# Reading a nanobody interface, replacement by replacement

The target is an HTH cro/C1-type domain-containing protein from Erysipelotrichales, and the sequence used here may be one domain of it. The binder is a nanobody (VHH) of 116 residues. Nothing here was measured: every structure is computed, and every statement about binding is inferred from those models.

Target sequence: MYLQKNFNYLKKKNNLTYRDIRSFLKCGTETINIVSNGDQNNVRIEIVVKLAELLNVSLDELVKIDLENLEKNT

Starting nanobody: QVQLQESGGGLVQPGGSLRLSCAASGDISSFHIDGWYRQSPGKQRELVATIINGRLLVHVYSVKGRFTISRENAKNAWYLQMNSLKPEDTGVYYCHAIDDDEVESWGQGTQVTVSS

Co-folded model of the target and the binder:
Amino acid sequence: MYLQKNFNYLKKKNNLTYRDIRSFLKCGTETINIVSNGDQNNVRIEIVVKLAELLNVSLDELVKIDLENLEKNT
Amino acid sequence: QVQLQESGGGLVQPGGSLRLSCAASGDISSFHIDGWYRQSPGKQRELVATIINGRLLVHVYSVKGRFTISRENAKNAWYLQMNSLKPEDTGVYYCHAIDDDEVESWGQGTQVTVSS
Repeated sequence: MYLQKNFNYLKKKNNLTYRDIRSFLKCGTETINIVSNGDQNNVRIEIVVKLAELLNVSLDELVKIDLENLEKNT
Repeated sequence: QVQLQESGGGLVQPGGSLRLSCAASGDISSFHIDGWYRQSPGKQRELVATIINGRLLVHVYSVKGRFTISRENAKNAWYLQMNSLKPEDTGVYYCHAIDDDEVESWGQGTQVTVSS
């Protein structure tokens, strides 16, 4: 599962701040910290769907594909 | 608090197009969030599209590729271009904003009906 790696990669690539993500998700900082540094298995599916929309990727890409590695090899 | 006014709703056939406009009563250049929500009959209000910090355009999956959000700072307005409309897009569309002070504003809503 690549959710945490892809989140951190795409957040940096898109110049997103925690404020941007918090305002979009309407969530607390704790939720973002779980995605970024915590146990990515504790992220609710509805948050994953919203993150995929925010980061402009499919759910499959966000979760199953190492996007940073894919970009380096293409 | 900024006043928001929607326009451009109406009745359209499936496959048709509409363009919604949100006019703000004040300067929008510093808005942190501006966007569009909709409420279909029997459902809760849901996000459709948003602009974050005037630069990042976000569309929910159900409208991606069909709807396009845009913003015109000089006119204190943002828009939703809706193409390839479907009956499930029927609902009341609300413009929404959050300013730099985290003050939230909503419009009154405009009806969009997609029916043959």

Residues are numbered sequentially along each chain, without an antibody numbering scheme.

In the starting model, the nanobody's CDR2 lies across a partly hydrophobic patch. Its T50, I52 and V58 join framework L47 around target F24, with V58 also reaching target L54 and L56 resting on target L16. Binder N53 hydrogen-bonds to target D20, and R55 to the backbone of target N14 and N15.

From CDR1, H32 and I33 meet the helix carrying target R19, D20 and S23. In CDR3, E102 and E104 form salt bridges with target R19 and K26, respectively. The framework contributes too: Y37 hydrogen-bonds to target K26, V60 and Y61 lie against target E53, and K64 hydrogen-bonds to target N56.

Each variant is built on, and compared with, the parent sequence, meaning the best design so far. Replacements always name nanobody residues.

## 1. I52S/V58I

Predicted affinity is lower with I52S/V58I. In the parent sequence, I52 packs against target D20 and F24, and V58 against target F24 and L54. The variant has no reliable pose, so its contacts are unknown. Serine removes hydrophobic surface beside F24 and isoleucine adds bulk there, and either could be responsible. Neither is kept.

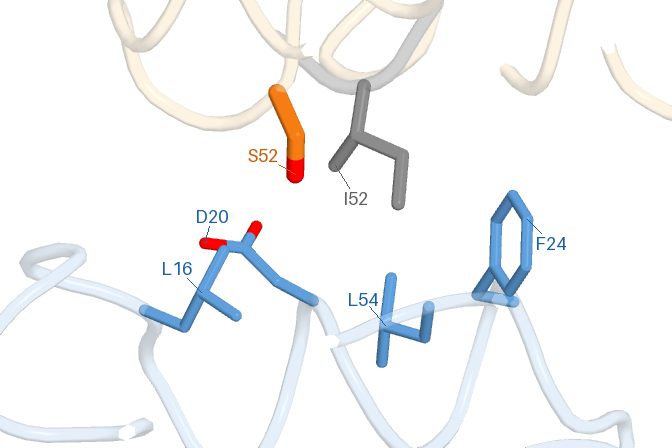
I52S near target L16, D20, F24 and L54, with the old side chain in gray, the new one in orange and target residues in blue. Here and below, any dashes link polar atoms that lie close in one sampled model; the text goes by what most predictions agree on, which may be fewer bonds.

## 2. D99F

D99F has a negative predicted effect. This CDR3 aspartate only grazes target R19, and with phenylalanine the complex cannot be modelled confidently. Losing a negative charge near arginine, or disturbing the loop, might matter, but the contacts do not settle it. D99 stays.

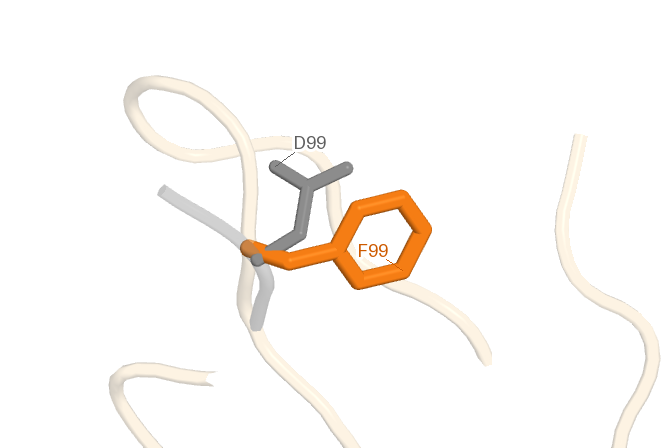
D99F, with the variant laid onto the parent's pose and no target residue close enough to draw.

## 3. N53G

With N53G, predicted affinity is essentially unchanged. Glycine gives up the asparagine's hydrogen bond to target D20. Bonds from binder R55 to the target N14 backbone and from the binder D100 backbone to target R19 also disappear. These bonds seem to add little, perhaps because water can substitute for them. The parent sequence is retained.

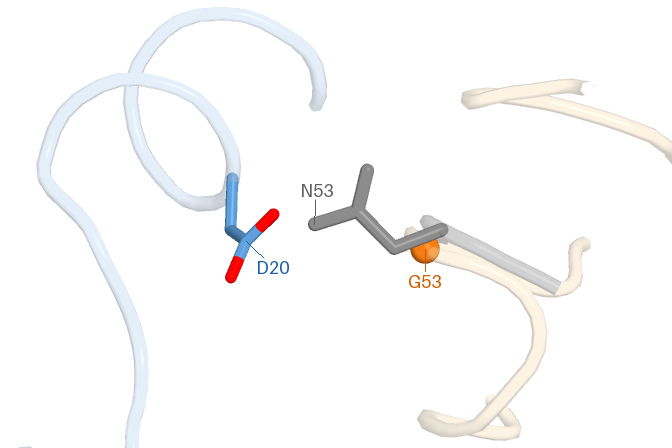
N53G beside target D20.

## 4. S30R

The predicted effect of S30R is neutral. Neither serine nor arginine makes a lasting target contact from this CDR1 position, so the longer, charged side chain apparently has nothing to engage. It is not carried forward.

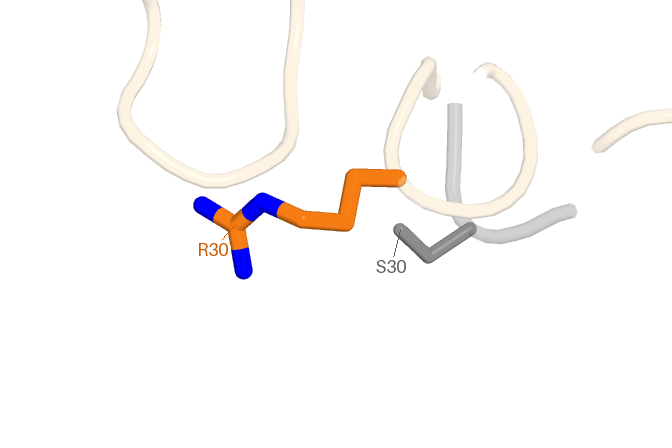
S30R, with no target residue near enough to be shown.

## 5. L56Y

Predicted affinity is much higher with L56Y. Leucine packed only against target L16. Tyrosine keeps that contact, extends to target N14 and L54, and hydrogen-bonds to the target's L54 backbone and N56. Elsewhere, binder H32 stops packing against target D20.

Tyrosine plausibly suits this site because its broad ring covers the target's leucines while its hydroxyl can find polar partners at their edge. This variant becomes the parent sequence.

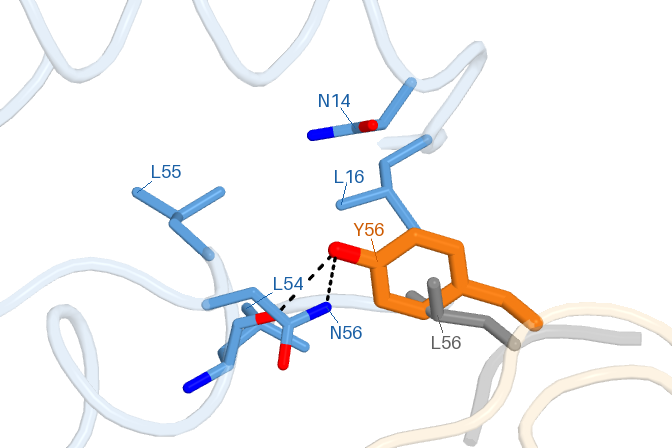
L56Y among target N14, L16, L54, L55 and N56.

## 6. V58N

V58N lowers predicted affinity. Valine's packing against target F24 and L54 gives way to hydrogen bonds from asparagine to the backbone of target E53 and L54. Target F24 also loses binder T50 and gains I33. The new bonds probably fail to repay the cost of stripping water from an amide and giving up hydrophobic packing. V58 is kept.

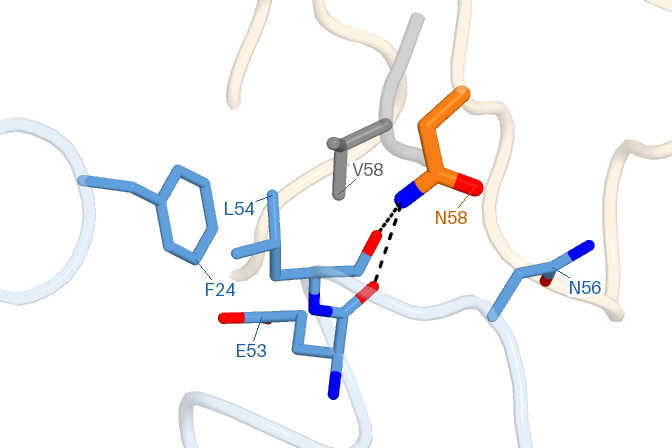
V58N with target F24, E53, L54 and N56.

## 7. E102D

E102D leaves predicted affinity about where it was. The shorter aspartate still forms the salt bridge with target R19, and binder H32 regains its packing against target D20. Either acid seems able to reach the flexible arginine. The parent sequence keeps E102.

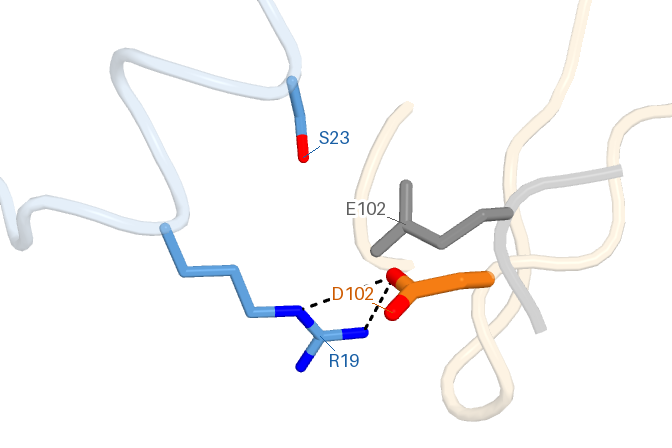
E102D near target R19 and S23.

## 8. T50R/L57T

The predicted effect of T50R/L57T is strongly negative. In the parent sequence, T50 sits against target F24, while L57 just brushes target N56. No dependable pose emerges for the variant. A long, charged arginine may crowd the cluster around F24, though L57T could also contribute. Both are dropped.

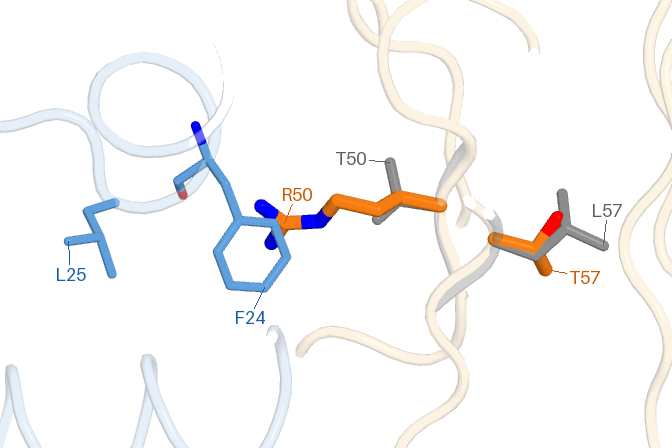
T50R/L57T laid onto the parent's pose, with target F24 and L25.

## 9. I33S/L57E

Predicted affinity falls sharply with I33S/L57E. Serine loses isoleucine's packing against target S23. Binder E57 and H59 gain hydrogen bonds to target N56, but through their backbones, so the new carboxylate has no evident partner. Binder H32 loses a hydrogen bond to target D20, and E102 its salt bridge with target R19. A looser hold on that helix may explain the drop, but the two replacements cannot be separated, and neither is kept.

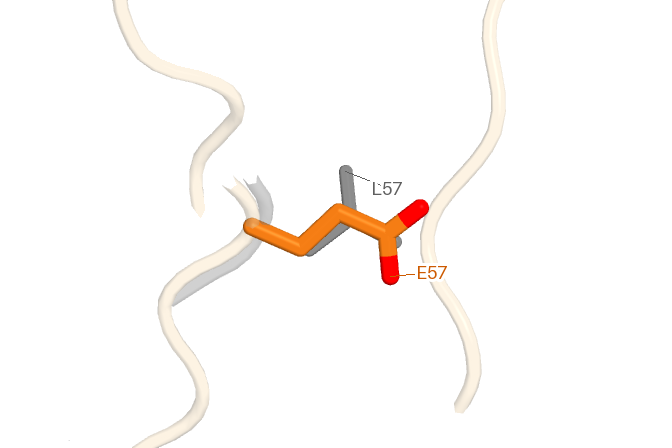
L57E, with no target residue within drawing distance.

## 10. I33L/N53T

I33L/N53T gives much lower predicted affinity. In the parent sequence, I33 packs against target S23, and N53 now makes only marginal contact with target D20. The variant's placement is too uncertain to read. Glycine was tolerated at 53, which casts some suspicion on I33L, but threonine's branched side chain could strain the loop in a way glycine does not. The parent sequence stands.

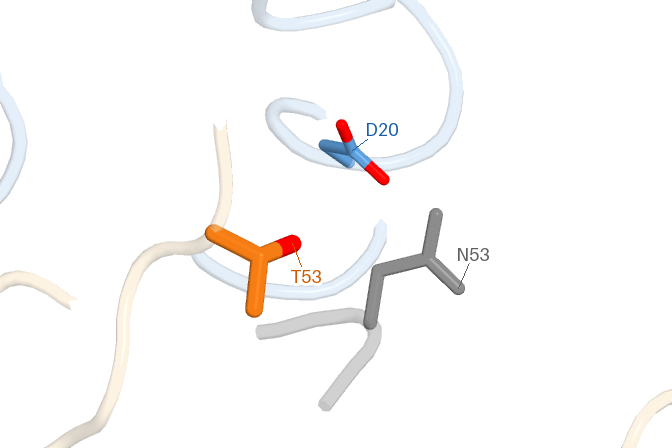
N53T beside target D20, with the variant superimposed on the parent's pose.

## 11. Y56R/L57I

For Y56R/L57I, the predicted effect is negative and large. Arginine still packs against target N14 and L16, keeps the hydrogen bond to the target L54 backbone, and adds one to N14. However, it loses tyrosine's packing on target L54 and the bond to target N56. I57 makes no persistent contact, and binder H32 trades its bond to target S23 for packing on D20.

Hydrogen bonds alone seem a poor substitute for the ring, although L57I may share the blame. The variant is set aside.

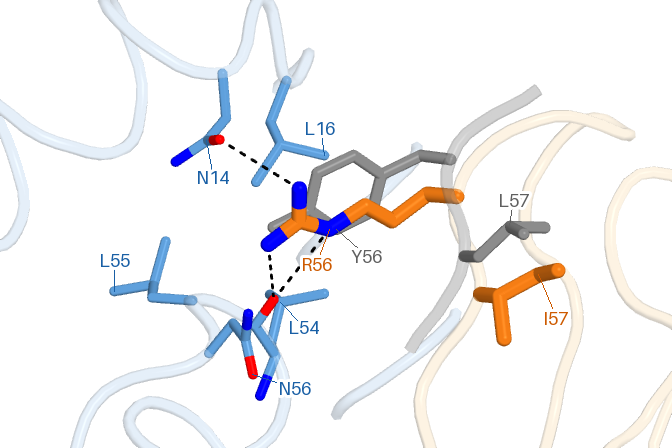
Y56R/L57I with target N14, L16, L54, L55 and N56.

## 12. H96W/I98M

H96W/I98M raises predicted affinity. Neither original CDR3 residue had a stable target contact. Now W96 packs against target K26, and M98 against target S23. Tryptophan offers a flat face suited to lysine's hydrocarbon stem, and flexible methionine can settle against a helix surface.

The surroundings adjust as well. Binder E102 moves its salt bridge from target R19 to R22, I33 replaces T50 against target F24, and H32 packs on target D20 while losing its bond to S23. The added packing is a likely source of the gain, but credit belongs to the pair. Both replacements enter the parent sequence.

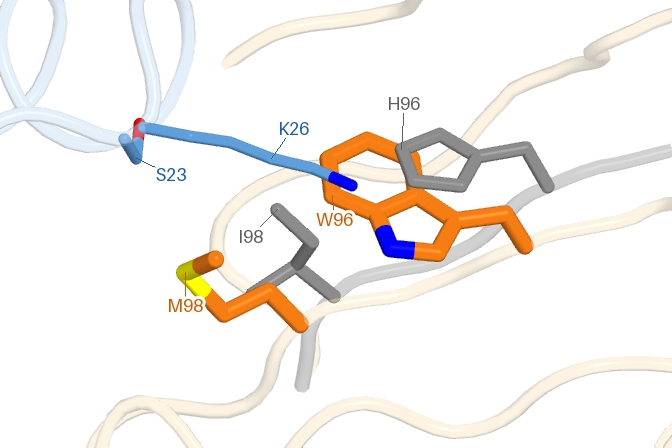
H96W/I98M next to target S23 and K26.

## 13. Y56P/V58N

Predicted affinity is far lower for Y56P/V58N. The parent's Y56 covers target N14, L16 and L54 and bonds to the L54 backbone, while V58 packs against target F24 and L54. The variant yields no trustworthy pose. V58N was already unfavorable alone, and proline probably compounds it by removing the ring and constraining the CDR2 backbone. Neither is adopted.

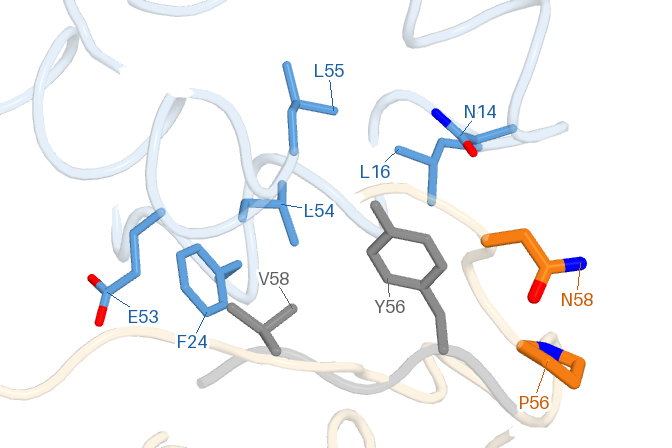
Y56P/V58N with target N14, L16, F24, E53, L54 and L55.

## 14. Y56K

On its own, Y56K has a strongly negative predicted effect. With lysine in place of the tyrosine that lay on target N14, L16 and L54, the binder cannot be placed with confidence. As with arginine, a flexible, charged chain appears ill suited to this leucine-lined site. Y56 remains.

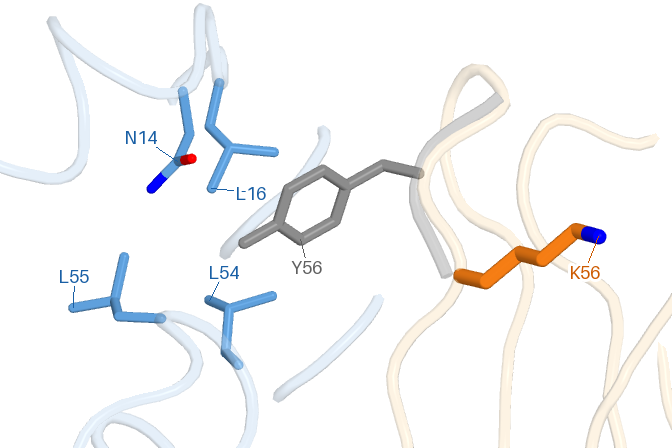
Y56K laid onto the parent's pose, near target N14, L16, L54 and L55.

## 15. I33W/R55T

I33W/R55T brings a large fall in predicted affinity. Tryptophan keeps isoleucine's contacts with target S23 and F24 and adds D20. Threonine loses both the hydrogen bond to the target N15 backbone and the salt bridge that R55 makes with target D20 in this parent. Binder H32 stops packing on target R19 and D20, and Y37 loses its bond to target K26.

New hydrogen bonds from binder Y56 and L57 to the target's N14 and N56 region do not compensate. Crowding by tryptophan and loss of the arginine are both plausible causes. The pair is discarded.

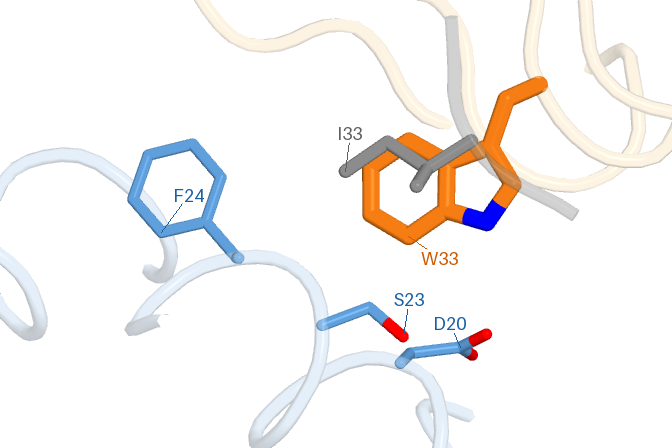
I33W against target D20, S23 and F24.

## 16. I33V/Y56F

The predicted effect of I33V/Y56F is negative. Valine still touches target S23 but no longer reaches F24. Phenylalanine preserves the packing on target N14, L16 and L54 but, lacking a hydroxyl, loses the bond to the L54 backbone. Either loss could account for the decline, so the parent sequence is unchanged.

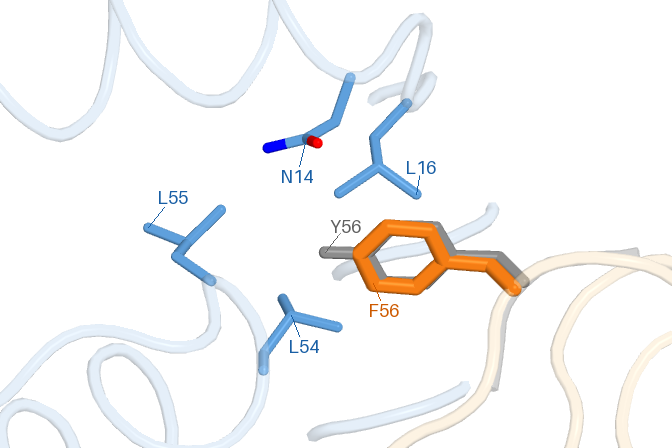
Y56F among target N14, L16, L54 and L55.

## The resulting design

The best design is variant 12, carrying L56Y/H96W/I98M. Its predicted affinity is much higher than that of the starting nanobody, and its interface is modelled with confidence.

Final sequence: QVQLQESGGGLVQPGGSLRLSCAASGDISSFHIDGWYRQSPGKQRELVATIINGRYLVHVYSVKGRFTISRENAKNAWYLQMNSLKPEDTGVYYCWAMDDDEVESWGQGTQVTVSS

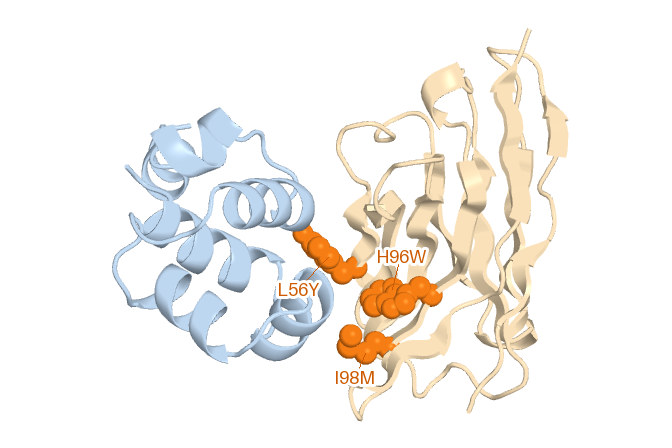
The whole final complex, with the target in pale blue, the binder in pale orange and side chains that differ from the start as orange spheres.

## What this target wants from a binder

The predictions most clearly favor tyrosine at binder position 56, with its ring against target N14, L16 and L54 and a hydrogen bond to the L54 backbone. Around target F24, they favor the hydrophobic set of I33, L47, I52 and V58. Only V58 was tested alone, and although every variant that changed I33 has lower predicted affinity, each carried another replacement. In CDR3, the models prefer W96 and M98 together, packing against target K26 and S23.

Complementary charges surround this packing in the final model: binder D100, E102 and E104 pair with target R19, R22 and K26, and binder R55 with target D20. Framework Y37, V60, Y61 and K64 also make contact but were never varied. S30R, N53G and E102D make little predicted difference.

The predictions argue against lysine at 56, asparagine at 58 and phenylalanine at 99. With less certainty, they also disfavor arginine or proline at 56, arginine at 50 and serine at 52. Overall, they favor extending well-fitted hydrophobic contact, and avoiding hydrogen bonds gained at its expense.